# Shaping a minibinder against a DUF1492 protein

The starting design is a 63-residue minibinder that rests two helices against a mostly helical surface of a DUF1492 domain-containing protein from Ligilactobacillus saerimneri.

Target: MIPIDEKATIKKARQFLANDFQQFKALALSRYNMPSGMPSLVAVSGGAVDTVEKRQVAGVDAVAVVDAVRDTLGKMRPDNAKLIELKYINGVRVVDIACRIGYSERGTYKLINQALLEFGMLYGLIVWG

Starting binder: MDIKEFIYDLFEDNGLVSEAFEVLDLASSGKFDPLTPKQVREAFEKHKGEFDKVIKELMELAQ

The binder's first helix is rich in acids: E5 pairs with the target's K87, while D9, E12 and D13 gather around its R14. Binder Y8 leans on target Y109. From the second helix, F21 lies against the target's R106 and K110, and L24 against its E105 and Y109.

Every structure here is a model, and every verdict on binding comes from a prediction, not an experiment. Each variant is built on the current lead and compared with it. All mutations are in the binder.

## The first helix and its charged partners

The first variant combines E5P and Y8T, and computed binding goes down. E5 had formed a salt bridge with target K87 and a hydrogen bond to the backbone of target V94. Proline can make neither, and threonine is a small substitute for the ring against target Y109. The variant has no reliable placement, and either mutation could be responsible.

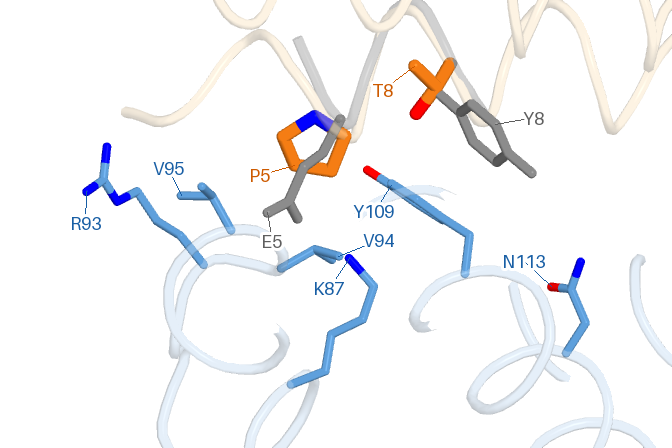
E5P and Y8T overlaid on the earlier pose near target K87, V94 and Y109, with old side chains gray, new ones orange and target residues blue. In every panel, a dashed line is a polar contact in that particular model; the text counts only contacts that most of the models share.

Next come E12K and D13R, which are predicted to impair binding. Both original acids paired with target R14, and E12 also hydrogen-bonded to target N113. Two positive charges near the target's R14 and K11 plausibly bring repulsion, though the model is too uncertain to show it.

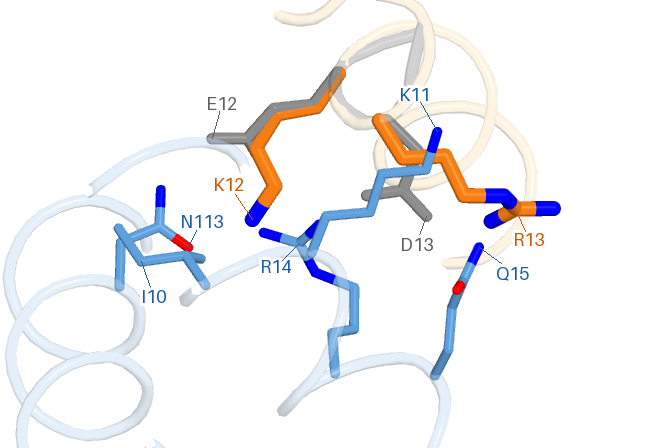
E12K and D13R overlaid on the earlier pose near target K11, R14 and N113.

With F21R and L24F, computed binding also falls, and no clear pose emerges. Arginine puts a positive charge where a ring lay against target R106 and K110, and phenylalanine adds bulk beside target Y109. Either could be unwelcome.

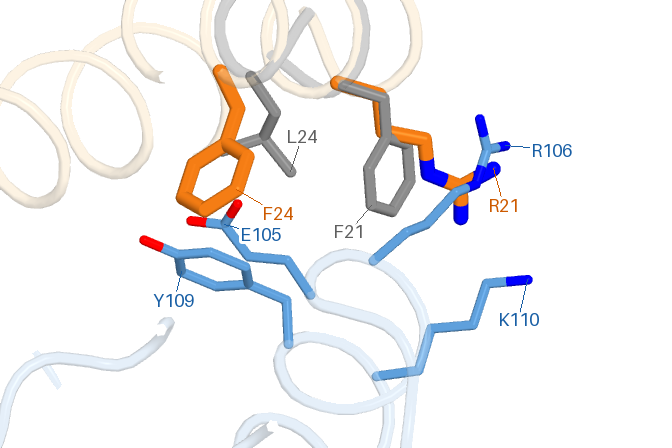
F21R and L24F overlaid on the earlier pose near target E105, R106, Y109 and K110.

E5D with D13N is predicted to weaken binding. The shorter aspartate may struggle to reach both K87 and V94 on the target, while asparagine lacks the charge for a salt bridge to target R14. With no dependable pose, both explanations are guesses. The starting design remains the current lead.

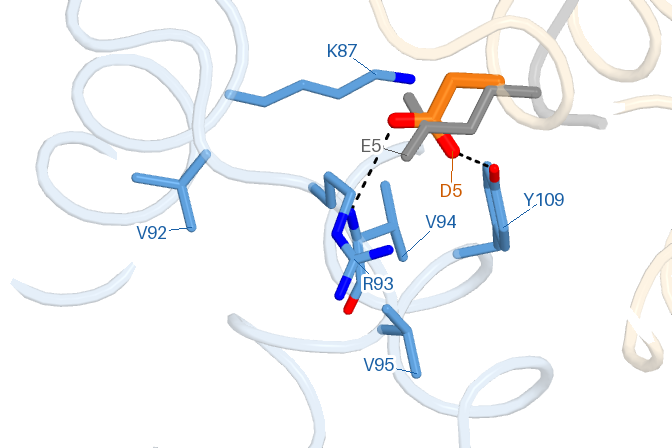
E5D beside target K87, R93 and V94.

## The surface around target Y109

F21Y together with L24P raises computed binding, and this variant becomes the current lead. Y21 keeps the contacts with target R106 and K110, adds one with Y109, and hydrogen-bonds to N113, something phenylalanine's ring cannot do. P24 touches target E105 and Y109, as leucine did.

The neighbors adjust too. Binder Y8 gains a hydrogen bond to target N113, V17 meets target K7, and E22 forms a salt bridge with target R106, while D9 and D13 lose some contact with target R14. The pair may seat the binder better, but the credit cannot be divided.

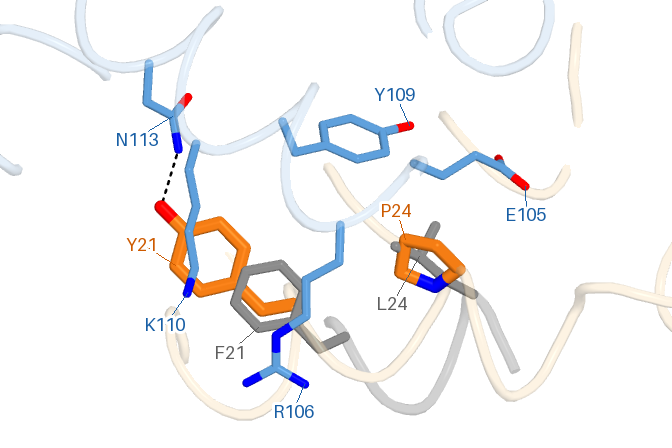
F21Y and L24P among target E105, R106, Y109, K110 and N113.

Y21F plus D25Y sends computed binding sharply down, leaving no trustworthy pose. The first removes the hydroxyl that reached target N113. The second puts a large ring in place of an acid that only grazed target R106. Since the starting design docks with F21, the new ring may well contribute. The lead stands.

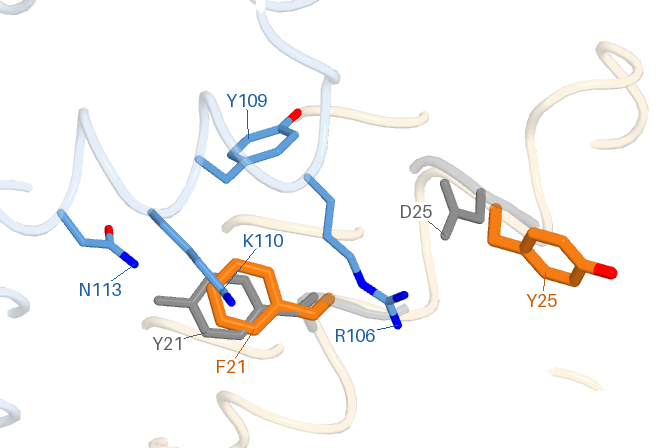
Y21F and D25Y near target R106, Y109, K110 and N113.

## From target R14 across to E105

D9E alone leaves computed binding about level. The longer acid lies against target R14, which aspartate only brushed, but binder E12 loses some contact with the same arginine. It looks like an even trade, and the mutation is not kept.

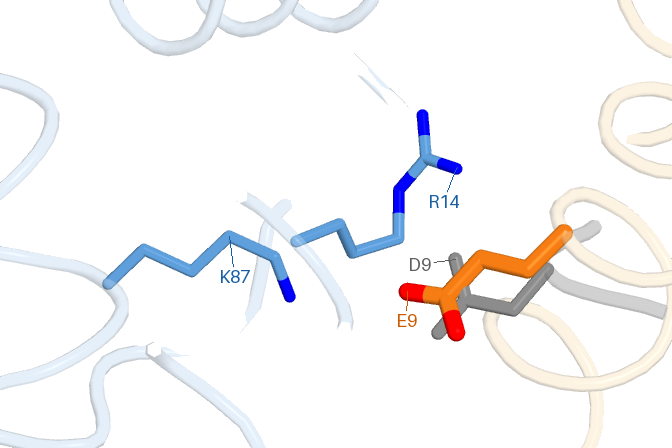
D9E beside target R14 and K87.

P24M is predicted to impair binding severely. Proline sat compactly against target E105 and Y109, and the methionine variant finds no convincing placement. A long, flexible chain may fit poorly here, or proline's constraint on the backbone may matter.

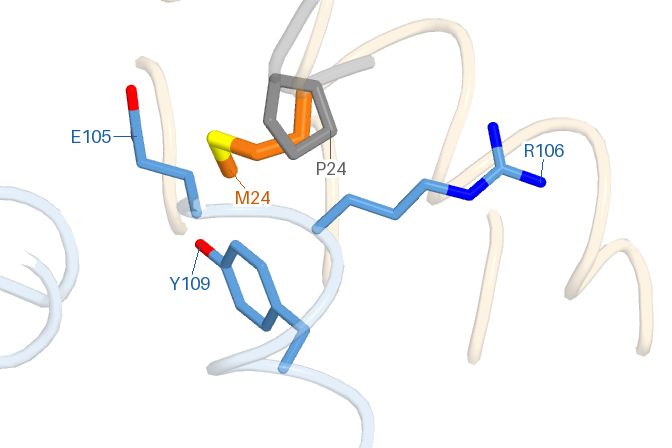
P24M overlaid on the earlier pose near target E105, R106 and Y109.

Under E12K and Y21Q, computed binding drops steeply. Lysine reverses a charge that paired with target R14, and glutamine gives up the ring spanning target R106, Y109 and K110. Both original residues also hydrogen-bonded to target N113. The pose is unresolved, so the damage cannot be assigned to one of them.

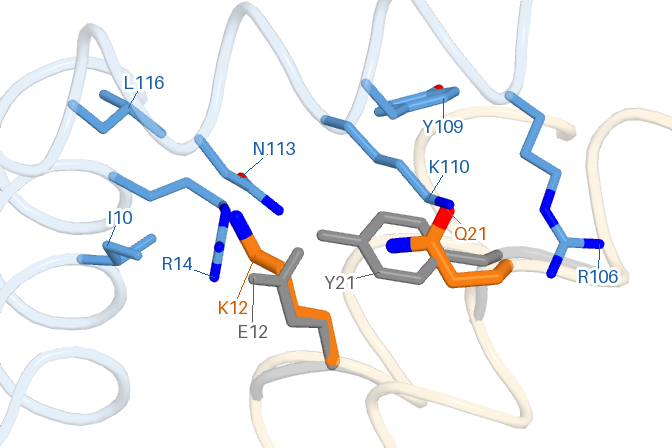
E12K and Y21Q overlaid on the earlier pose near target R14, R106, Y109, K110 and N113.

The combination of P24K and D25W brings a large fall in computed binding. Lysine might in principle pair with target E105, but it also replaces compact proline and, like the bulky tryptophan, lands near target R106. Crowding or repulsion is plausible, though no reliable pose confirms either.

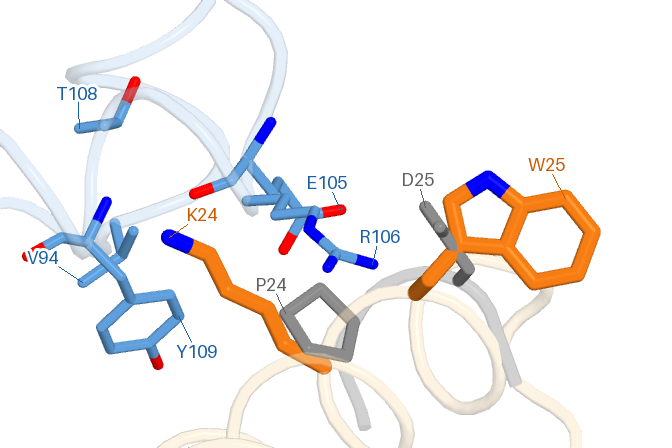
P24K and D25W overlaid on the earlier pose near target E105, R106 and Y109.

## The helix faces opposite target Y109 and N113

Y21E lowers computed binding. An acid might seem a natural partner for target R106 and K110, yet the model cannot place this variant with confidence. The likely lesson is that their long side chains, together with Y109, offer a surface that suits a flat ring better than a charge.

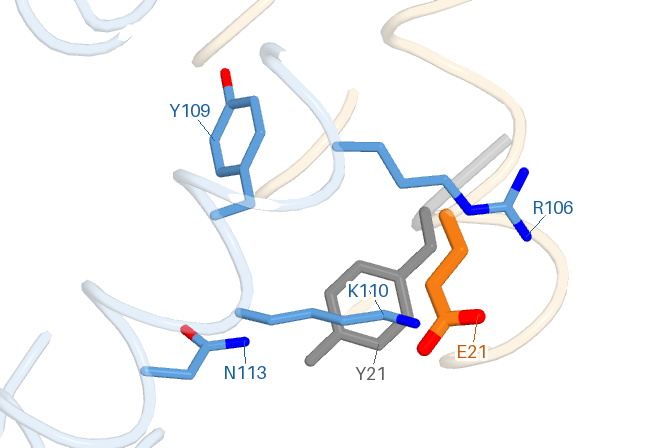
Y21E near target R106, Y109, K110 and N113.

For Y8M, the prediction is much weaker binding, with no settled pose. The tyrosine both touched target Y109 and hydrogen-bonded to target N113. Methionine keeps some hydrophobic character but has neither ring nor hydroxyl, so one or both probably matter.

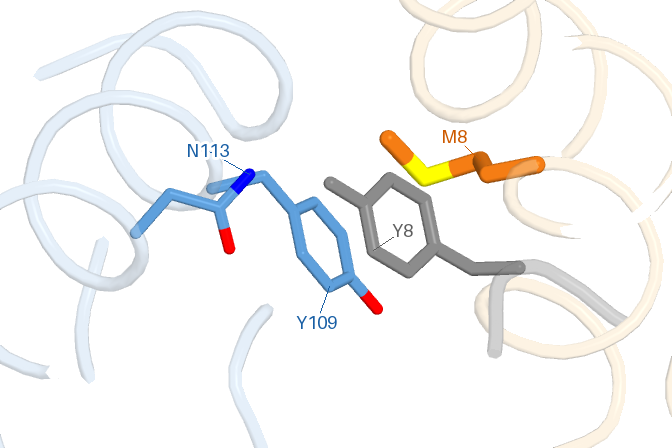
Y8M beside target Y109 and N113.

P24Y takes computed binding far down as well. The docking is uncertain, but a ring may be too large for the spot proline filled beside target E105 and Y109. Leucine docked here in the starting design, so proline is not the only possible occupant. The lead is still the F21Y, L24P design.

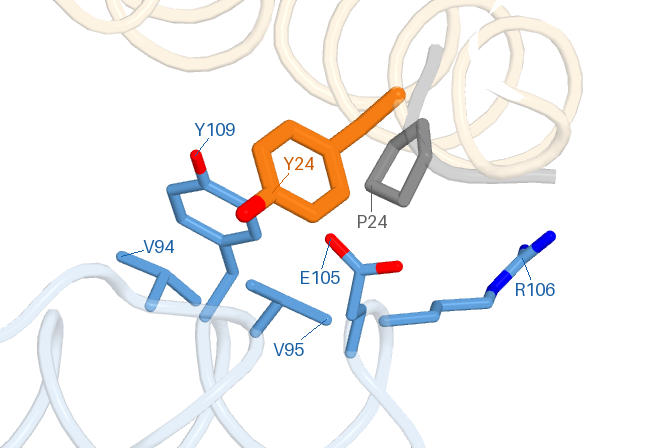
P24Y overlaid on the earlier pose near target E105, R106 and Y109.

## The patch around target K7 and R14

D9E returns alongside V17S, and the pair is predicted to improve binding, making it the current lead. Serine hydrogen-bonds to target K7, where valine simply touched it. E9 lies against target R14 and forms a salt bridge with target K87, while binder D2 gains contact with target R93. Meanwhile, binder E12 loses its salt bridge to R14 and its hydrogen bond to N113. Because D9E alone made little difference, the gain probably comes from V17S or from the combination.

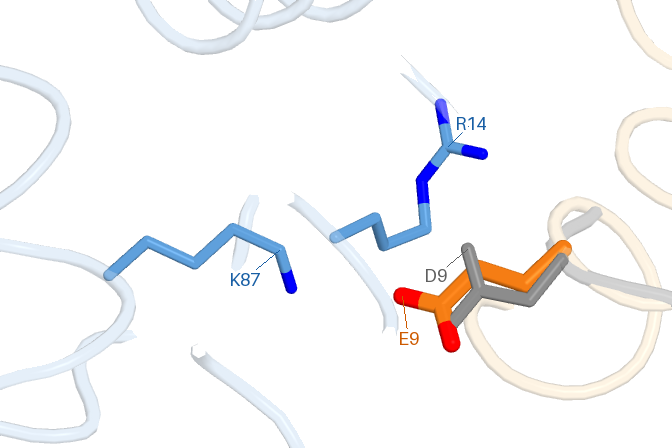
D9E beside target R14 and K87.

E12F drives computed binding up by a wide margin and is carried forward. By now the glutamate only skimmed target K7 and R14. Phenylalanine settles against the target's K7, I10 and N113, and binder S17 makes closer contact with K7. The gain comes despite the loss of E9's salt bridge to target K87 and a contact between P24 and target R106. Covering hydrophobic I10 and the carbon chain of K7 seems worth more than a loosely engaged acid.

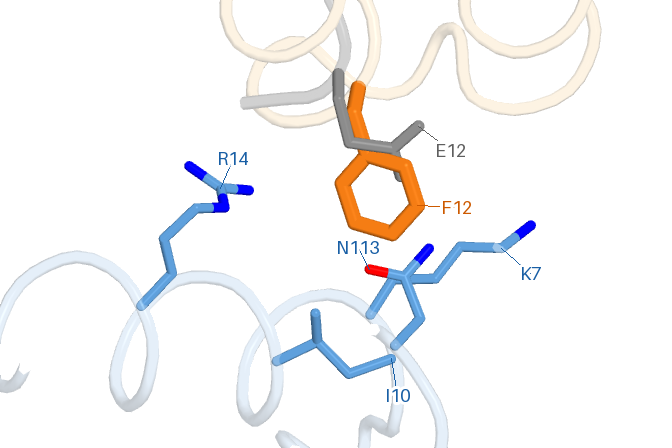
E12F among target K7, I10, R14 and N113.

K4F with F12E is predicted to impair binding greatly, and no firm pose remains. K4F removes a salt bridge with target E105, while F12E takes the ring away from the target's K7, I10 and N113. Undoing E12F probably explains much of the fall, so the separate cost of K4F is unknown.

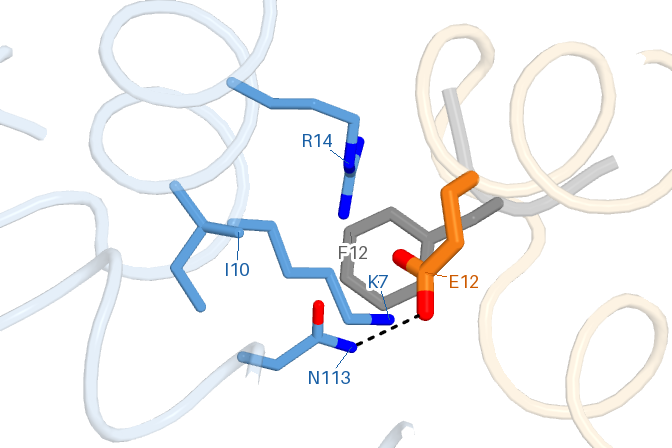
F12E near target K7, I10, R14 and N113.

## The whole interface

The best design carries D9E, E12F, V17S, F21Y and L24P. Its predicted binding is far better than the start's, and its interface is modelled with confidence.

Final binder: MDIKEFIYELFFDNGLSSEAYEVPDLASSGKFDPLTPKQVREAFEKHKGEFDKVIKELMELAQ

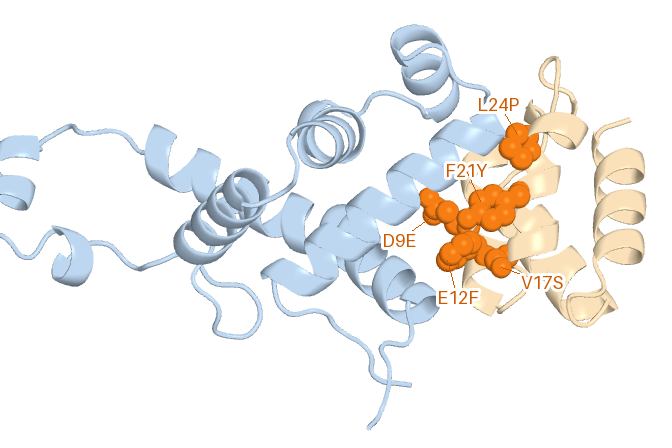
The final complex, with the target pale blue, the binder pale orange and side chains that differ from the start as orange spheres.

The predictions favor three aromatic residues on the binder. Y8 and Y21 each touch target Y109 and hydrogen-bond to N113, while F12 covers target K7 and I10. They also favor compact proline at binder position 24, against target E105 and Y109, and probably a small hydrogen-bonding residue at 17, facing target K7.

Around these, the favored design keeps complementary charges: binder K4 with target E105, E5 with K87, D13 with R14, and E22 with R106. None of these was tested alone, so their individual worth is less certain.

The predictions disfavor losing the rings at binder positions 8, 12 and 21, or replacing P24 with a long or bulky side chain. Paired mutations also suggest avoiding positive charges at 12 and 13 and large rings at 25. Although this target surface is rich in lysine and arginine, the models prefer a binder that mixes acids with well-placed rings.